# Side-chain swaps in a minibinder against a DUF1327 protein

The binder covered a surface of exposed strand, neighbouring helices and a loop on a DUF1327 domain-containing protein from Morganellaceae. The structures, like every effect on binding described here, came from computation and were not measured.

Target sequence: MELKLGTVIINPEDEQISISVDVYKGDEYSVDFVLANIVYQTNLNSSKPLAEYFDEAKDHARKTIKLLNQ

Starting minibinder, 86 residues: QITTYLTLNAKAKNGSIITIDIKIVQKPLDDGDLNISKLTLTFSEDPEDIYEYILILKKIAKKFSKKVKKKIKKILKQLFIIKKKQ

Co-folded model of the target and the binder:
Amino acid sequence: MELKLGTVIINPEDEQISISVDVYKGDEYSVDFVLANIVYQTNLNSSKPLAEYFDEAKDHARKTIKLLNQ
Amino acid sequence: QITTYLTLNAKAKNGSIITIDIKIVQKPLDDGDLNISKLTLTFSEDPEDIYEYILILKKIAKKFSKKVKKKIKKILKQLFIIKKKQ
């Protein structure tokens, strides 16, 4: 299972940030084929860089896929 | 509402350039000032490969009012901090 970060959306008025994660089956073939797209939305924090949001979004995607497979 | 597009560059660790396309949506407030309602960032390659962001202040200044420019700079500067991992 491969995870690729996608689009980042920031809503400053609502203080929210959303990170899109594309899920691929085990290979890095065809970018046109995505098994799932999982959106992680969290509070926009003035002390948190994108790298930390990316780690959280990937963890959220892994947990979501694990739940769907049970 | 007003939509503006920016393109910024970032350097990957291998020396290649990652392009960041930014869509900025502004909506009027009750007092007639424009507020930033949404920023959408699209990366040409995996953003985890980014080593350095190239924030070109002139491109931002040219497209926006003084108030809006200040808000955009604040948001982008905070997001584009690279923390070193031990």
């Amino acid at each position: 299972m491969e995870l690729k970060l996608g689009t980042v959306i920031i809503n400053p008025e609502d203080e929210q940030i959303s990170i899109s994660v594309d899920v691929y089956k085990g290979d890095e073939y065809s970018v046109d084929f995505v098994l799932a797209n999982i959106v992680y939305q969290t509070n926009l924090n003035s002390s948190k860089p994108l790298a930390e949001y990316f780690d959280e979004a990937k963890d959220h995607a892994r947990k979501t896929i694990k739940l769907l497979n049970q | 509402q007003i939509t503006t597009y920016l393109t910024l560059n970032a350097k990957a660790k291998n020396g290649s350039i990652i392009t960041i396309d930014i869509k900025i949506v502004q909506k009027p407030l009750d007092d007639g000032d424009l507020n930033i309602s949404k920023l959408t960032l699209t990366f040409s390659e995996d953003p985890e490969d980014i080593y350095e962001y190239i924030l070109i202040l002139k491109k931002i200044a040219k497209k926006f009012s003084k108030k809006v420019k200040k808000k955009i700079k604040k948001i982008l500067k905070q997001l584009f901090i690279i923390k070193k991992k031990q």

The binder's third strand paired with the target strand at Val8 and Ile10. A binder loop lay against target Leu5, Phe54 and Lys58, and its second helix reached target Pro12, Ser46 and Leu50. Each round modified the working design, meaning the best sequence so far.

## Round 1

The binder received two loop swaps, Asp46→Glu/Lys85→Asn. Asp46 had grazed target Leu5, while Lys85 had no lasting contact. The variant scored far below the starting design and yielded no reliable complex. Glutamate keeps the charge and adds only one methylene, so the sparse original contacts did not explain the loss.

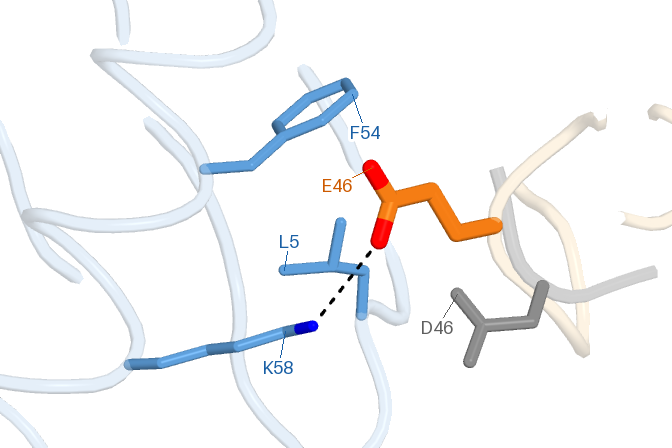
Binder Asp46→Glu near target Leu5, Phe54 and Lys58, with the old side chain gray, the new one orange and target residues blue. The close-ups each come from a single predicted structure, whose polar contacts are dashed; a bond that most other predictions lack is treated as absent in the text.

## Round 2

Lys11→Leu/Lys85→Asn removed positive charges from the binder's first strand and tail, neither of which had steadily touched the target. The pair was predicted to weaken binding. The new residues made no steady contacts either, leaving the cause unclear.

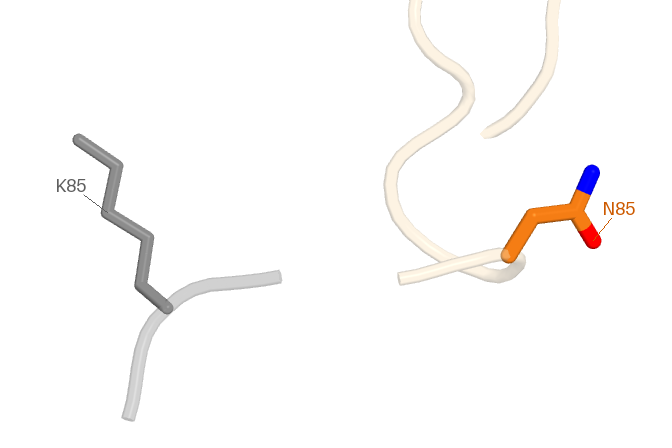
Binder Lys85→Asn, with the old binder superposed on the new pose and no target residue near enough to draw.

## Round 3

Leu39→Glu/Leu41→Met/Tyr53→Phe altered the binder's third and fourth strands. Leu39 and Leu41 had formed backbone hydrogen bonds with target Ile10 and Val8, respectively. Leu39 also rested against target Ile10 and Pro12, and binder Tyr53 skimmed target Leu50.

By the model, this variant was far less likely to bind, and its placement was uncertain. Burying a carboxylate against nonpolar residues is costly, making Glu39 a plausible contributor.

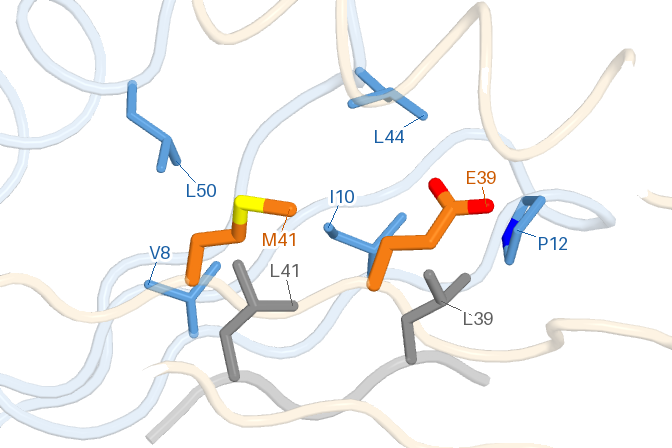
Binder Leu39→Glu/Leu41→Met, overlaid on the earlier pose, with target Val8, Ile10, Pro12, Leu44 and Leu50.

## Round 4

Ile22→Val/Asp46→Glu shortened a second-strand binder residue with no stable target contact and lengthened the loop residue beside target Leu5. The result was far inferior by the score, with no dependable pose. Sharing Glu46 with round 1 cast suspicion on that swap, although Val22 could have loosened the binder's own packing.

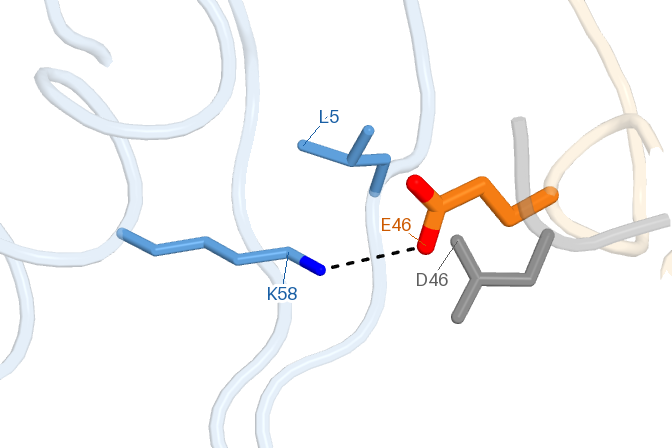
Binder Asp46→Glu beside target Leu5 and Lys58.

## Round 5

In Leu41→Met/Glu48→Leu, the first binder position supplied the backbone bond to target Val8. The second, in the loop, had leaned on target Leu5 and formed a salt bridge with Lys58, despite the like charge of target Asp55 nearby.

The swaps were predicted to weaken binding greatly, and no convincing complex emerged. Leucine cannot form that salt bridge, and the more flexible methionine may have supported the paired strand less well.

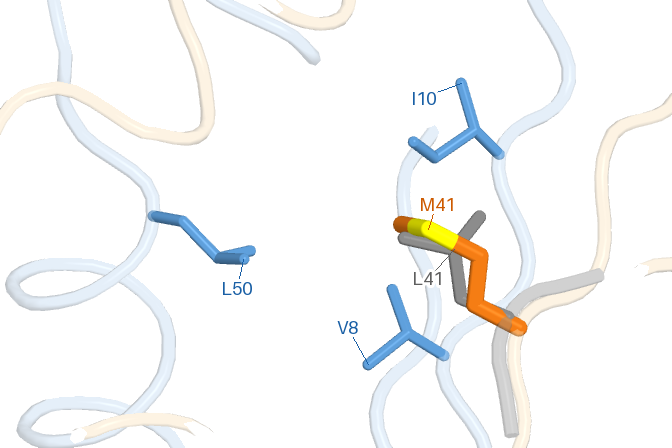
Binder Leu41→Met with target Val8, Ile10 and Leu50.

## Round 6

Leu41→Ser/Asp46→Leu made the binder position opposite target Val8 small and polar, and the loop position near target Leu5 hydrophobic. This variant scored far below the working design and could not be placed with confidence. Serine can still form backbone bonds, so lost side-chain bulk or a disturbed loop seemed likelier explanations.

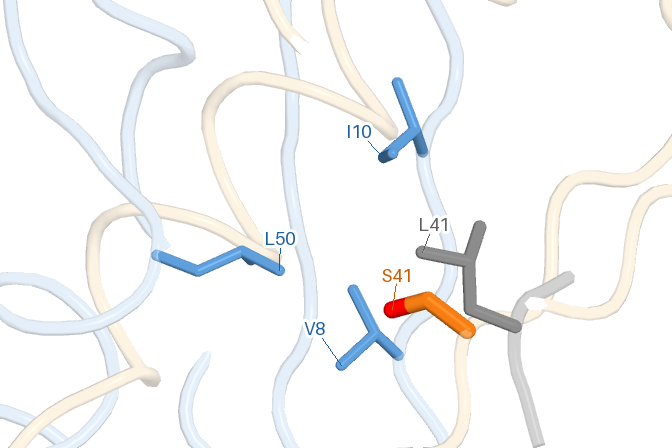
Binder Leu41→Ser, overlaid on the earlier pose, with target Val8, Ile10 and Leu50.

## Round 7

Lys38→Gln/Leu39→Trp/Leu41→His changed three residues of the binder's pairing strand. Lys38 had lain against target Ile9, Leu39 against Ile10 and Pro12, and Leu41 had bonded to Val8. Binding became much less likely, by the model, which found no credible arrangement. The two ring side chains may have fitted poorly where leucines had allowed the backbones to meet.

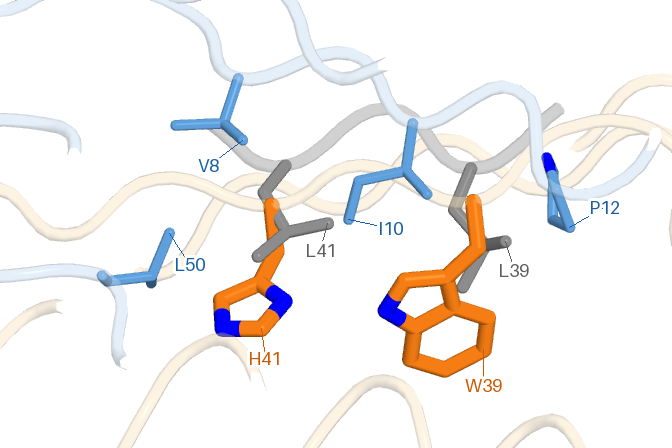
Binder Leu39→Trp/Leu41→His, overlaid on the earlier pose, with target Val8, Ile10, Pro12 and Leu50.

## Round 8

Gln78→Pro/Lys85→Asn involved the binder's second helix and tail. Gln78 had touched target Ser46 and hydrogen-bonded to its backbone, whereas Lys85 had no regular partner. The variant scored above the starting sequence and became the working design.

Pro78 still packed against target Ser46, without the hydrogen bond, and binder Ile75 gained contact with target Ile10. Asn85 remained uninvolved. Proline's rigid ring may have helped seat the helix, but its effect was not isolated.

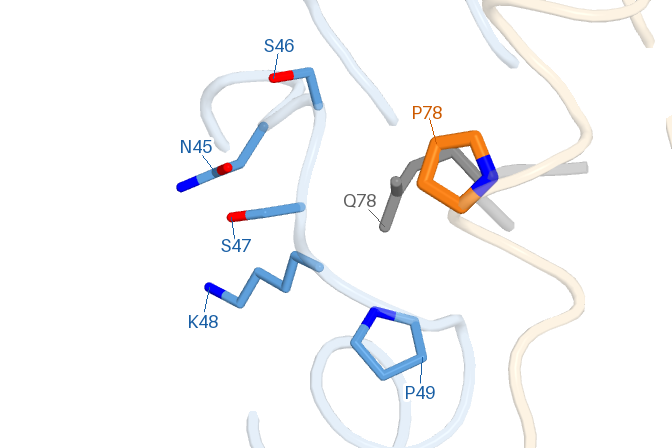
Binder Gln78→Pro beside target Asn45, Ser46, Ser47, Lys48 and Pro49.

## Round 9

The binder next received Ser37→Tyr/Lys38→Val/Glu48→Met. Ser37 had lightly touched target Ile10 through Glu13, Lys38 had packed against Ile9, and Glu48 had contacted Leu5 and paired with Lys58. By the score, the combination was inferior to the working design.

Tyr37 added no firm contact, and Val38 only brushed target Ile9 and Ile10. Met48 lay against target Leu5 and Phe54, but this nonpolar contact apparently did not offset the lost salt bridge and strand packing.

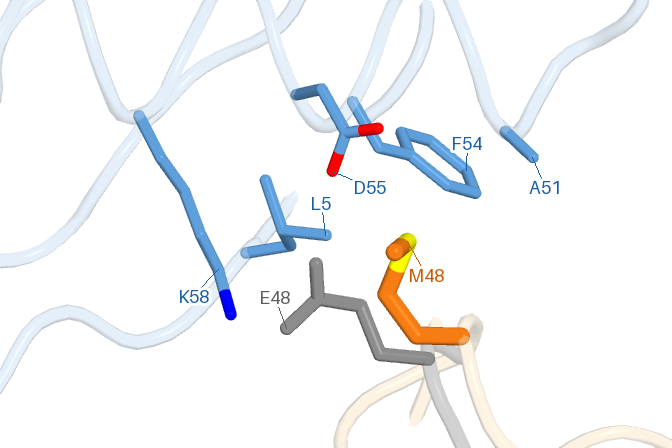
Binder Glu48→Met with target Leu5, Ala51, Phe54, Asp55 and Lys58.

## Round 10

Asn35→Arg/Lys38→Phe/Pro47→Phe put large side chains at three binder positions. On the strand, Asn35 had hydrogen-bonded to target Glu13 and Lys38 had contacted Ile9, while Pro47 in the loop had nestled against target Leu5 and Phe54. A large weakening of binding was predicted, with no trustworthy pose. Replacing proline may have relaxed the loop, and the added bulk may have crowded the interface.

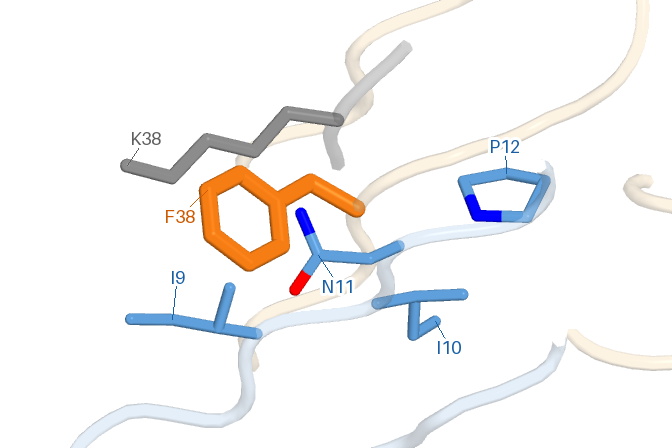
Binder Lys38→Phe, overlaid on the earlier pose, with target Ile9, Ile10, Asn11 and Pro12.

## Round 11

Leu41→Arg/Glu48→Arg introduced positive charges at the binder positions that had bonded to target Val8 and paired with target Lys58. The design scored far lower than the working one, and its binding mode was unresolved. Arg48 might have complemented target Asp55 but would repel Lys58, while Arg41 would bring charge into nonpolar surroundings.

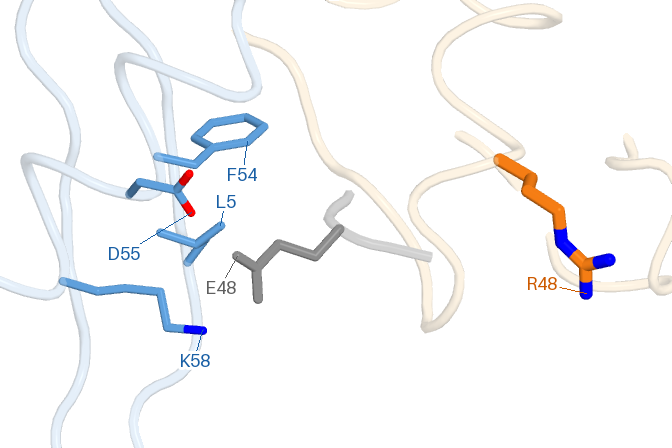
Binder Glu48→Arg, overlaid on the earlier pose, with target Leu5, Phe54, Asp55 and Lys58.

## Round 12

Leu41→Val/Glu48→Gln/Ile75→Val again changed the binder's partners for target Val8 and Lys58, along with a helix residue resting on target Ile10 and Pro12. This set was far inferior by the score and gave no reliable complex. Though each swap was conservative, together they removed a charge and trimmed two hydrophobic side chains, possibly loosening several parts of the interface at once.

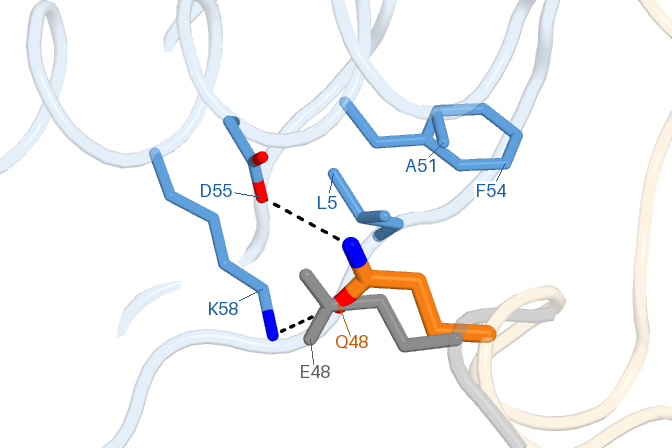
Binder Glu48→Gln with target Leu5, Ala51, Phe54, Asp55 and Lys58.

## Round 13

Asn35→Val/Ile72→Leu/Lys73→Ile replaced the binder strand residue hydrogen-bonded to target Glu13 and two helix residues without persistent target contacts. The swaps were predicted to strengthen binding, and all three entered the working design.

Val35 only grazed target Glu13, Leu72 and Ile73 made no steady contact, and binder Lys83 lost its salt bridge to target Glu52. The contacts therefore did not explain the gain. Valine's preference for strands or leucine's for helices may have steadied the binder.

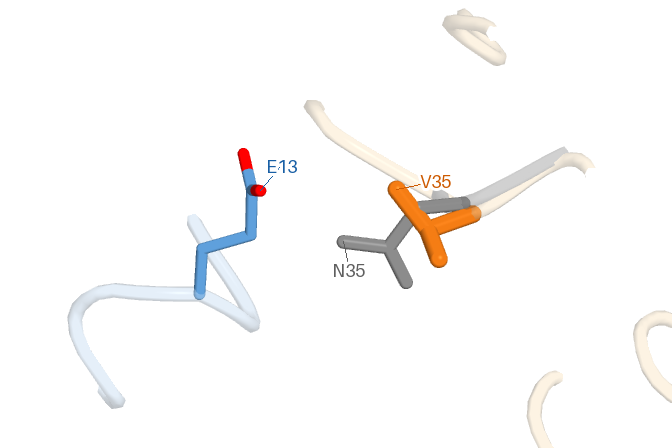
Binder Asn35→Val beside target Glu13.

## Round 14

Lys38→Thr/Asp46→Glu/Ile82→His changed a binder strand residue lying on target Ile9, the loop residue skimming target Leu5, and a tail residue with no stable contact. The variant scored below the working design.

Thr38 and the backbone of binder Ser37 hydrogen-bonded to target Asn11, and Glu46 reached target Leu5 and formed a salt bridge with Lys58. Binder Phe43 gained target Leu50, and His82 brushed target Pro49. However, binder Pro47 and Glu48 lost their packing on target Leu5, as did binder Leu39 on target Pro12. These losses may have outweighed the additions.

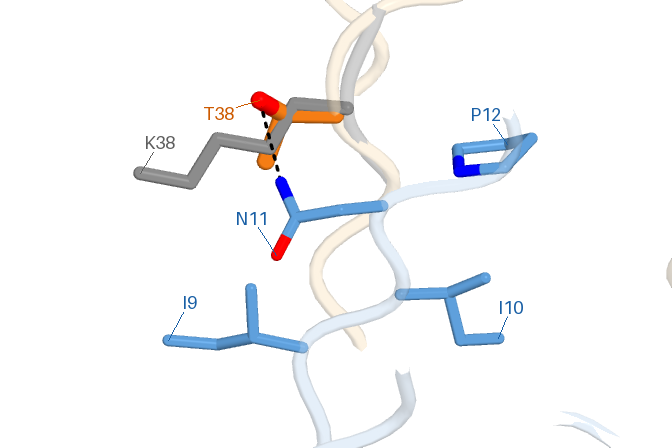
Binder Lys38→Thr with target Ile9, Ile10, Asn11 and Pro12.

## Round 15

Gln1→Gly/Asp30→Lys/Lys38→Thr combined two binder loop positions lacking steady contacts with the one that packed against target Ile9. The score was about level with that of the working design, which was retained. Gly1 and Lys30 found no partners, and Thr38 only lightly touched target Ile9 through Pro12. Lysine's packing thus appeared dispensable, and Thr38 seemed unlikely to explain round 14 by itself.

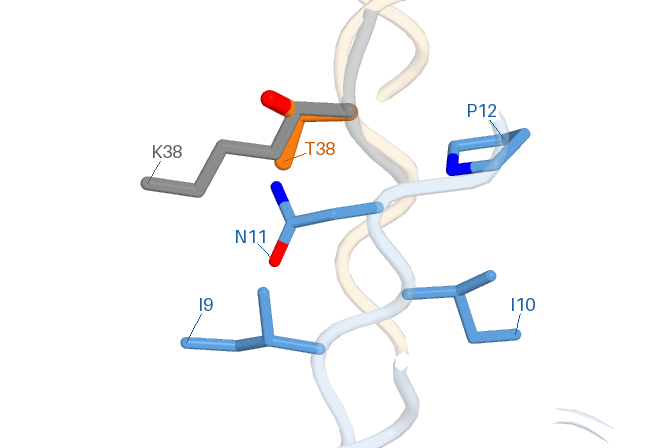
Binder Lys38→Thr alongside target Ile9, Ile10, Asn11 and Pro12.

## Round 16

Asp46→Glu/Lys83→Pro altered the binder loop residue at the edge of target Leu5 and a tail residue that by now had no steady partner. By the model, this variant was less likely to bind than the working design.

Pro83 packed against target Pro49, and Glu46 again contacted target Leu5 and paired with Lys58. Binder Glu48 lost its packing on both, though it also moved clear of target Asp55. As in round 14, the longer Glu46 seemed to compete with its neighbour.

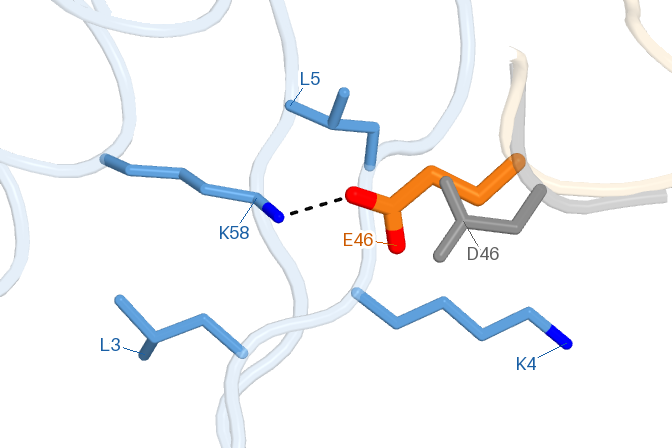
Binder Asp46→Glu with target Leu3, Lys4, Leu5 and Lys58.

## The final design and what the target favors

The best design came from round 13 and carried Asn35→Val/Ile72→Leu/Lys73→Ile/Gln78→Pro/Lys85→Asn. It scored far above the starting binder, with a confidently predicted interface.

Final sequence: QITTYLTLNAKAKNGSIITIDIKIVQKPLDDGDLVISKLTLTFSEDPEDIYEYILILKKIAKKFSKKVKKKLIKILKPLFIIKKNQ

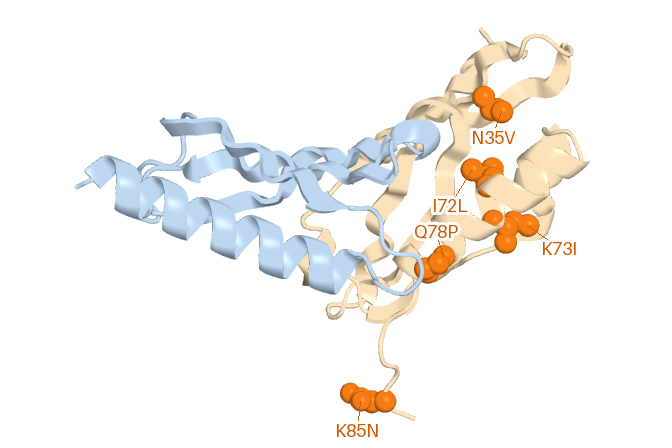
The final complex, with the target pale blue, the binder pale orange and side chains differing from the start as orange spheres.

Because swaps were always combined, preferences at single positions remained inferences. The predictions favored a binder strand paired with target Val8 and Ile10, with leucines at binder positions 39 and 41. Every variant replacing either scored far lower, whether the substitute was charged, polar, aromatic or similarly aliphatic. Position 38 appeared more tolerant, accepting threonine as well as lysine.

Around this strand, the modelled interface was largely nonpolar. Binder Phe43 covered target Val8 and Phe54, Pro47 covered Leu5 and Phe54, and Ile36 and Ile75 met Pro12, with Ile75 also reaching Ile10. Binder Pro78 rested on target Ser46, while Leu79 and Phe80 packed against target Leu50, Leu79 adding a backbone hydrogen bond and contact with target Tyr53.

At the edges, the favored design paired binder Lys27 with target Glu13 and binder Glu48 with target Lys58, and kept the short Asp46. The predictions argued against removing the negative charge at 48, lengthening residue 46, putting charge or bulky rings at 39 and 41, and gaining polar contacts at the expense of existing packing.